# Side-chain substitutions in a minibinder against a TNT 1-94 Pol polyprotein

The starting design is a helical minibinder of 63 residues, modelled against a sequence from the retrovirus-related Pol polyprotein of transposon TNT 1-94, from Pentapetalae. All structures and binding effects described here are computed, and none is measured.

Target sequence: MRQKHQGSTKVKRAQLQALRREFELLTMKEGEKVDIFLGRALSMVNKMKSNGENMEQSMVVSKILRSLTSKYNYIVCSIEESNDLSSLTLDELHGSLLVHEQRMQEQSVEEQVLKISQDESLGQGRG

Starting binder sequence: MTEEEKEEILAHLARHRISLNIFILEYMDDPDASEDDEEEFYKAQDEADKLREEIEKLLEEDQ

Co-folded model of the target and the binder:
Amino acid sequence: MRQKHQGSTKVKRAQLQALRREFELLTMKEGEKVDIFLGRALSMVNKMKSNGENMEQSMVVSKILRSLTSKYNYIVCSIEESNDLSSLTLDELHGSLLVHEQRMQEQSVEEQVLKISQDESLGQGRG
Amino acid sequence: MTEEEKEEILAHLARHRISLNIFILEYMDDPDASEDDEEEFYKAQDEADKLREEIEKLLEEDQ
């Protein structure tokens, strides 16, 4: 004899509404790495789909692009100009963001080294 | 454990999470996927997330 779980449909709808709210508020945090942010975002997407949400990959890609910190504005524009977002895969997006993240890390280190070298000079005393 | 070793472990955990999540997302788009398989994969995702969070907490305590 099979027993239906009473209330399971109501529970799934309540969970989905809470997840939709969290997903709308989802943003990349200051200093957060790409892999951490994408992991959080994709976990929410999969939970929403498990609760009945019909979400296309292009909607997920768009949300991710809108949710990145402003440090990614240039790469976001570049991705949107060079790709058809309806056909961009999550693997392709992930790879592009990782490359950009690595470049920002390398550039930041170079700038810090230059600032240290420039600060080595002391003010000239008279004399 | 050095901070570089901790960061490497965290990077592996994060990368595996993305790979698992993409696989589950693509599997669930398959019309032949069974409801039993779907429930099992979502449960596995939840359990993997909980284990990852435990490991992250242990790494934070190892200071």

The binder's first helix lies along a helical face of the target. Binder Ala14, Arg15 and Ile18 gather around target Asp35, while binder Ile22 and Leu25 rest on target Leu90. Farther along, binder Asp29 pairs with target Lys49. From the second helix, binder Tyr42, Gln45 and Asp49 reach the stretch containing target Ser43, Asn46 and Ser50.

Each variant makes one substitution in the template, meaning the best design so far, and is compared with it.

## Q45R

Binder Gln45 hydrogen-bonds to target Asn46. Is predicted binding lower or higher after Q45R?

Result: Much lower. The variant has no reliable pose, so its contacts are unknown. A long, charged side chain may be hard to accommodate beside this part of the target.

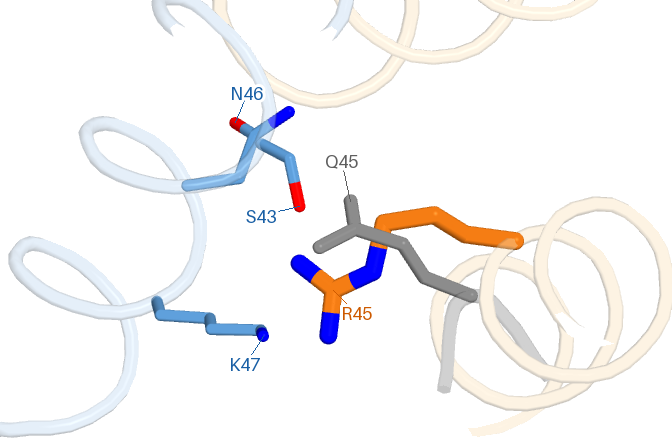
Q45R with target Ser43, Asn46 and Lys47; in close-ups the old side chain is gray, the new one orange and target residues blue. Here and below, any dashes link polar atoms that lie close in one sampled model; a bond that most other predictions lack is treated as absent in the text.

## I18L

Binder Ile18 sits against target Asp35, Leu38 and His94. Would the I18L variant be expected to bind less well than the template?

Result: No, comparable binding is predicted. Leucine meets the same residues, while binder Ala14 gains target Ile36 and binder Ile22 loses target Leu90. An equally large hydrophobic side chain seems to do the same job. The template keeps Ile18.

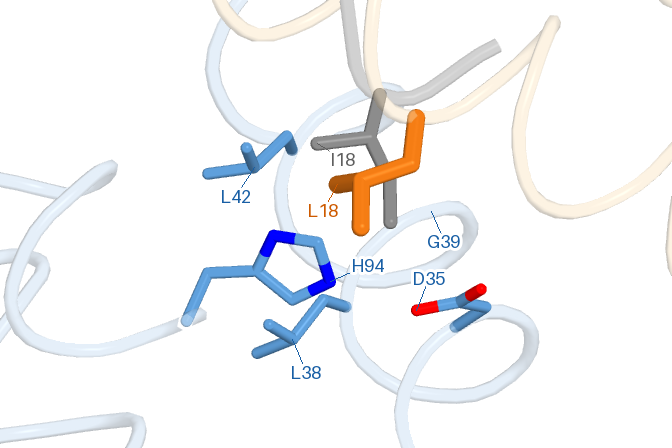
I18L with target Asp35, Leu38, Gly39, Leu42 and His94.

## I24M

Binder Ile24 leans on target Asn46. In which direction, if any, does I24M move predicted binding?

Result: Sharply downward. No dependable placement emerges for the binder. Flexible methionine may supply a less well-defined surface than branched isoleucine, though one modest contact hardly explains so large a loss.

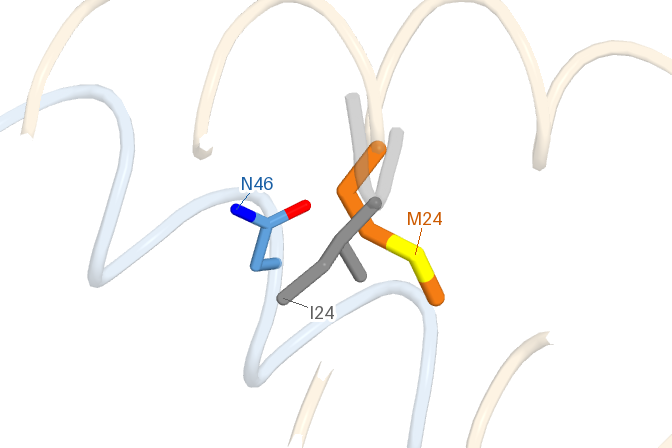
I24M with target Asn46.

## Q45S

Serine shortens the side chain with which binder Gln45 hydrogen-bonds to target Asn46. Does Q45S reduce predicted affinity?

Result: No, it leaves it about as is. Serine only grazes target Asn46, but binder Asn21 gains a hydrogen bond there in place of one to the target Gly39 backbone. The glutamine's bond therefore looks dispensable, and a small neutral residue suffices. The template is unchanged.

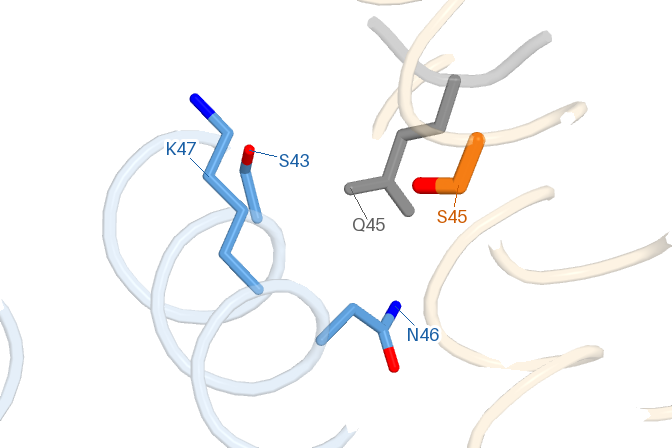
Q45S with target Ser43, Asn46 and Lys47.

## I22N

Binder Ile22 nestles against target Leu42, Leu90 and Asp91. Would the I22N variant be expected to bind better or worse than the template?

Result: Far worse, and its position on the target is uncertain. Asparagine probably fails because its polar amide would have to shed water beside leucine side chains that offer no hydrogen bonds in return.

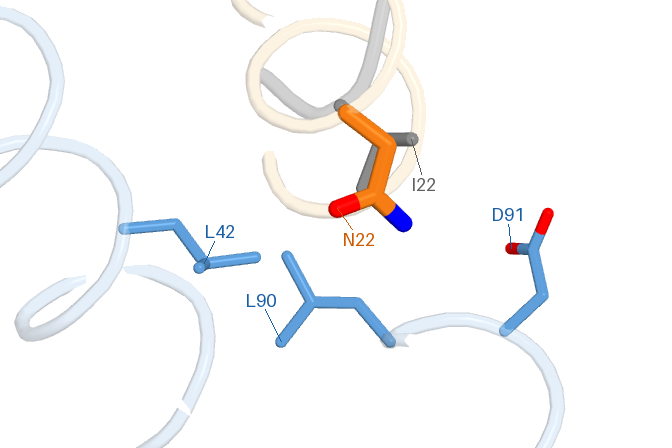
I22N, laid onto the earlier design's pose, with target Leu42, Leu90 and Asp91.

## A14V

The methyl group of binder Ala14 touches target Asp35. Is modelled binding lower or higher after A14V?

Result: Lower. Valine reaches target Ile36 as well as Asp35, and binder Leu25 and Met28 gain contacts, but binder Arg17 and Asn21 lose interactions with target Gly39, and binder Tyr42 leaves target Asn46. The added bulk may nudge the helix out of its seat.

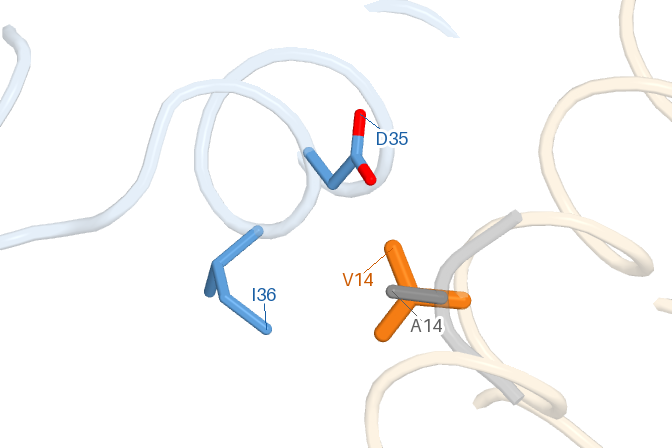
A14V with target Asp35 and Ile36.

## L25N

Binder Leu25 lies against target Leu90. Is the L25N variant predicted to show weaker binding than the template?

Result: No, similar binding is expected. Asparagine still touches target Leu90 and hydrogen-bonds to target Asn46. Nearby, binder Met28 gains target Asn46 and Lys49, while binder Ile22 loses target Leu42. With polar and nonpolar partners in reach, this position seems to accept either chemistry. Leu25 stays in the template.

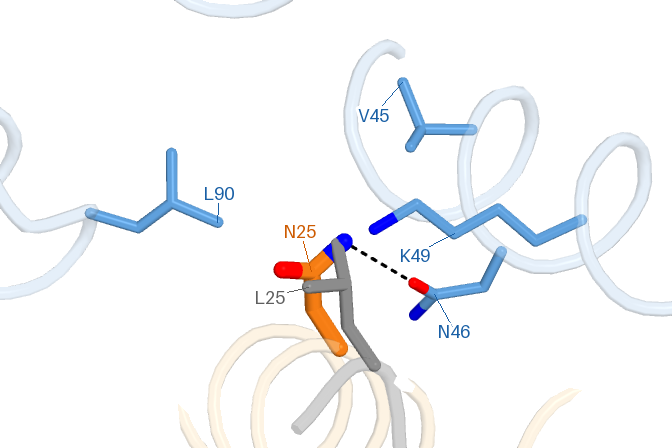
L25N with target Val45, Asn46, Lys49 and Leu90.

## R15Y

Binder Arg15 forms a salt bridge with target Asp35. Which way, if at all, does predicted binding shift with R15Y?

Result: Strongly upward. Tyrosine gives up the salt bridge and settles against target His94 and Leu98. Binder Met28 also gains target Asn46 and Lys49, and binder Asn21 trades a hydrogen bond to target Gly39 for one to Asn46, while binder Ile22 and Tyr42 lose some packing. Covering the histidine and leucine with an aromatic ring is probably worth more than a charge pair that competes with water. This variant becomes the template.

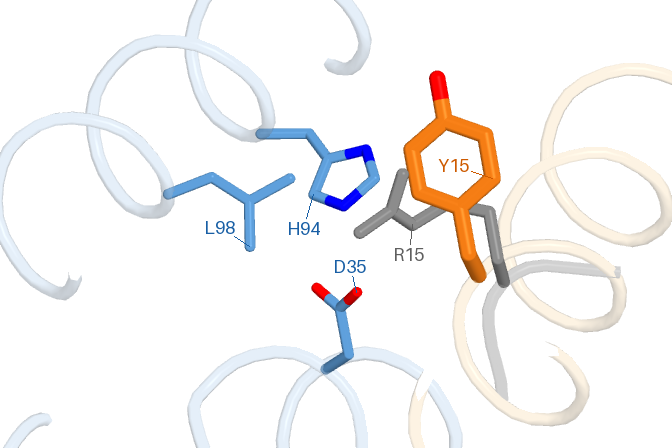
R15Y with target Asp35, His94 and Leu98.

## R17A

In the new template, binder Arg17 lies over target Gly39 and hydrogen-bonds to target Ser43. Does R17A reduce computed affinity?

Result: Yes, it reduces it. Alanine makes no lasting contact, and gains by binder Leu25 and Arg52 do not compensate. Glycine leaves the target backbone exposed, and a long side chain is probably needed to cover it and reach a polar partner.

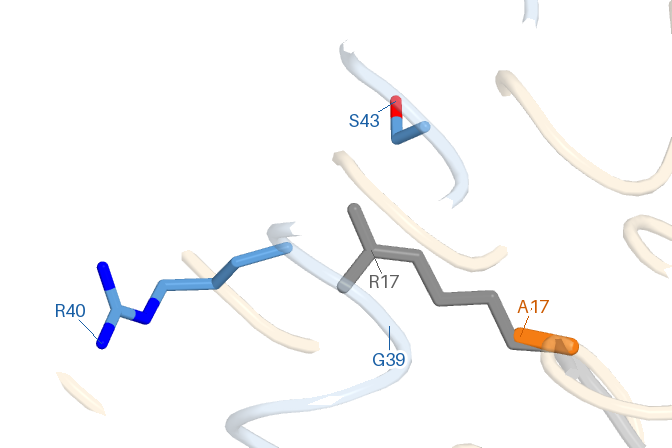
R17A with target Gly39, Arg40 and Ser43.

## A14K

Binder Ala14 abuts target Asp35, and lysine brings a positive charge to that spot. Would the A14K variant be predicted to bind better or worse than the template?

Result: Much worse, with no trustworthy bound arrangement. Although the charges are complementary, the helices probably approach too closely here to make room for lysine.

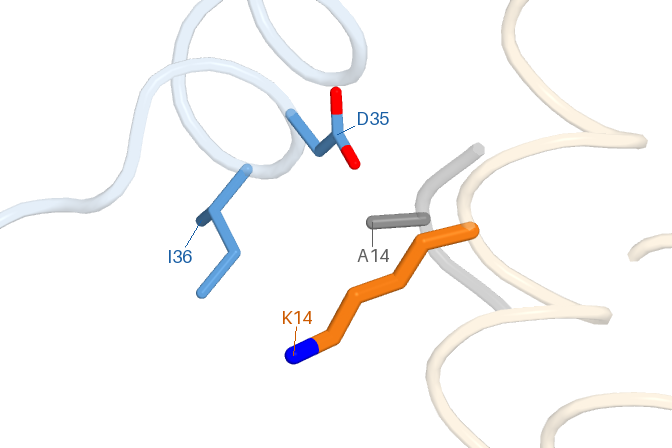
A14K with target Asp35 and Ile36.

## E26H

Binder Glu26 sits near target Asp91, which is also negatively charged. Is expected binding lower or higher after E26H?

Result: Far lower, and the binder cannot be placed with assurance. The contacts do not explain this, since removing a like charge would ordinarily help. Glutamate may support the binder's own helix, or histidine may fit poorly.

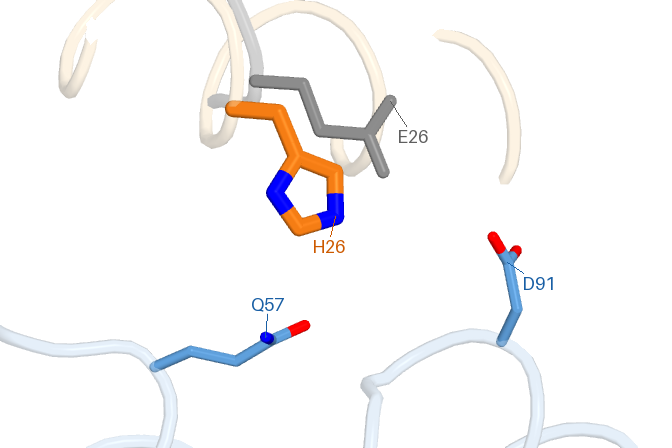
E26H with target Gln57 and Asp91.

## Q45E

In the current template, binder Gln45 just brushes target Ser50. Would the Q45E variant be expected to bind less well?

Result: Yes, much weaker binding is predicted, and the pose is unresolved. Glutamate is nearly the same shape as glutamine, which points to its charge. Together with the arginine and serine variants on the earlier template, this suggests that the position tolerates neutral residues better than either charge.

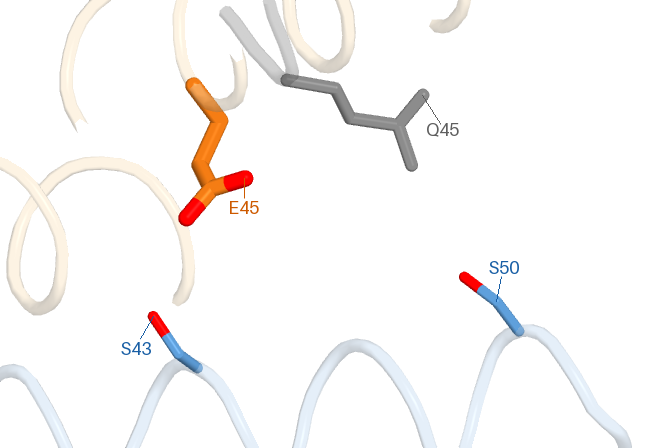
Q45E, laid onto the earlier design's pose, with target Ser43 and Ser50.

## D29G

Binder Asp29 makes a salt bridge with target Lys49. In which direction, if any, does D29G take modelled binding?

Result: Steeply downward, leaving no convincing pose. Glycine removes the charge pair and also frees the backbone near the end of the first helix. Either effect could be responsible, and this variant cannot separate them.

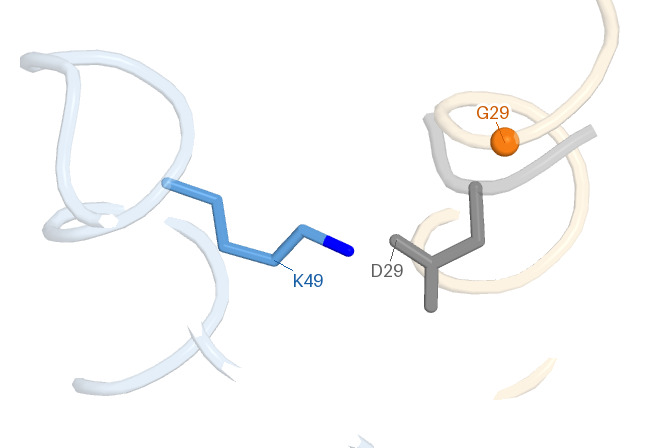
D29G with target Lys49.

## A14S

Serine adds a hydroxyl to binder Ala14, which rests on target Asp35. Does A14S reduce predicted affinity?

Result: Yes, greatly, and where the binder sits becomes unclear. Serine is small, so bulk alone cannot account for the losses at this position. It is also more polar and less helix-friendly than alanine, suggesting a need for a side chain that is both small and nonpolar.

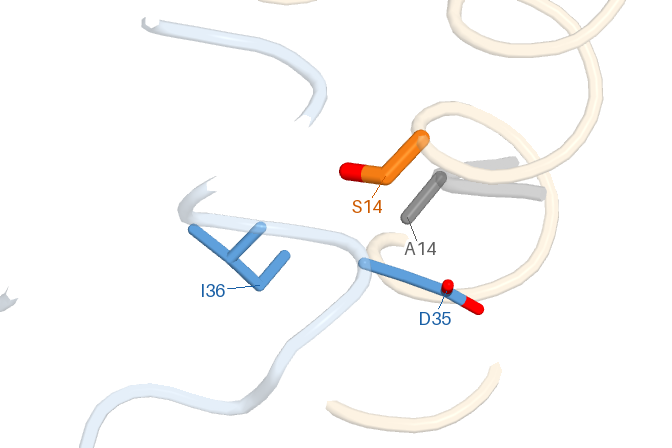
A14S with target Asp35 and Ile36.

## I18V

Binder Ile18 contacts target Asp35, Leu38 and His94, and valine is one carbon smaller. Would the I18V variant be expected to bind better or worse than the template?

Result: Better. Valine keeps the same partners, while binder Tyr15 gains target Asp35, binder Arg17 hydrogen-bonds to the target Gly39 backbone, and binder Ile22 regains target Leu42. The smaller side chain may let the helix settle more snugly, which the same-sized leucine would not do. The template now carries Tyr15 and Val18.

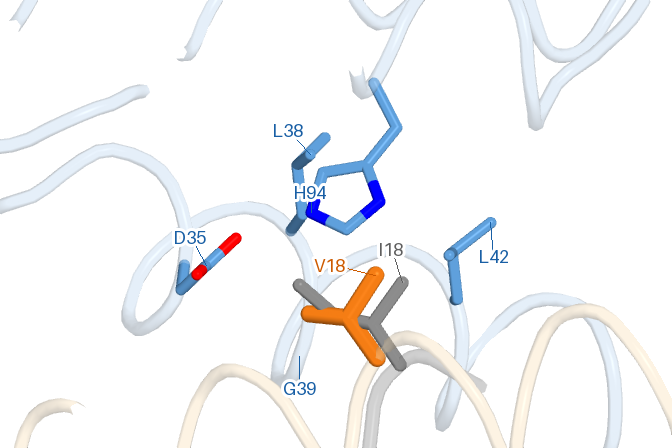
I18V with target Asp35, Leu38, Gly39, Leu42 and His94.

## Y15R

Binder Tyr15 now covers target Asp35, His94 and Leu98. Is predicted binding lower or higher after Y15R restores the original arginine?

Result: Lower. Arginine re-forms the salt bridge with target Asp35 and touches Leu98, but misses His94. Among other shifts, binder Arg17 loses its bond to target Gly39 and binder Tyr42 gains packing. Tyrosine is favored with either isoleucine or valine at binder position 18, supporting the idea that ring packing outweighs the charge pair.

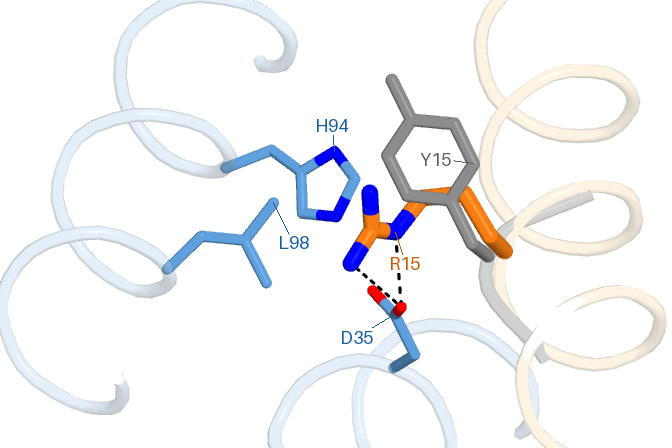
Y15R with target Asp35, His94 and Leu98.

## L10A

Binder Leu10 rests against target Ile36. Is the L10A variant predicted to bind less well than the template?

Result: Yes, weaker binding is expected. Alanine scarcely reaches target Ile36, and the other contacts hold. The likely cost is the loss of hydrophobic cover at this end of the interface.

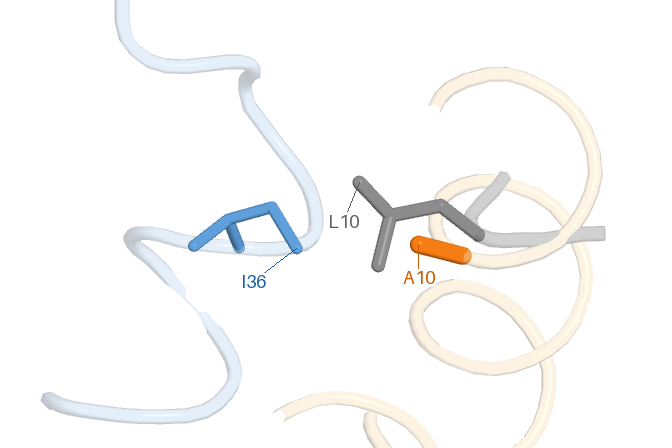
L10A with target Ile36.

## L25F

Binder Leu25 now meets target Val45, Lys49 and Leu90. Which way, if at all, does computed binding move with L25F?

Result: Neither way. Phenylalanine keeps those partners and adds target Gln57 and Val60. However, binder Ile22 loses target Leu42 and Asp91, and binder Asn21 loses a hydrogen bond to target Asn46. The ring's gains appear to be offset by its neighbors' losses, so the template keeps leucine.

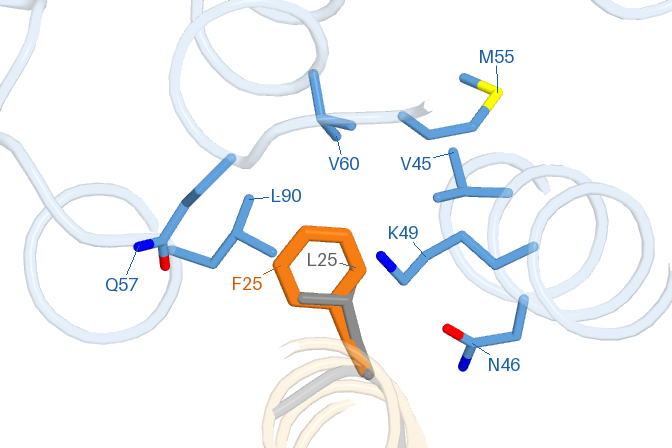
L25F with target Val45, Asn46, Lys49, Met55, Gln57, Val60 and Leu90.

## The resulting design

The best design carries R15Y and I18V. It is predicted to bind far better than the starting design, with a confidently modelled interface formed by its first helix.

Final binder sequence: MTEEEKEEILAHLAYHRVSLNIFILEYMDDPDASEDDEEEFYKAQDEADKLREEIEKLLEEDQ

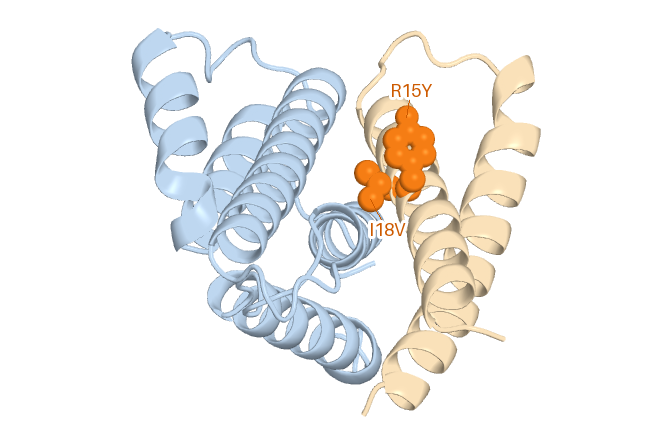
The final complex, with the target pale blue, the binder pale orange and the side chains that differ from the start as orange spheres.

## What the target wants from a binder

The predictions favor a close-fitting helix with an aromatic residue at binder position 15, covering target His94 and Leu98, and a compact hydrophobic one at position 18, against target Leu38 and His94. They also favor binder Leu10 on target Ile36, alanine at position 14, hydrophobic Ile22 against target Leu42 and Leu90, and the reach of binder Arg17 over target Gly39.

Farther along, they support keeping binder Ile24, Glu26 and Asp29, although each was tested with only one replacement. Binder Asn21 hydrogen-bonds to target Asn46 but was never varied. Position 25 is permissive, taking leucine, asparagine or phenylalanine about equally.

The predictions argue against a larger or more polar residue at binder position 14, a polar one at 22, a charged one at 45, and trimming 10 or 17 to alanine. Around target Asp35, they favor well-fitted packing over adding a positive charge.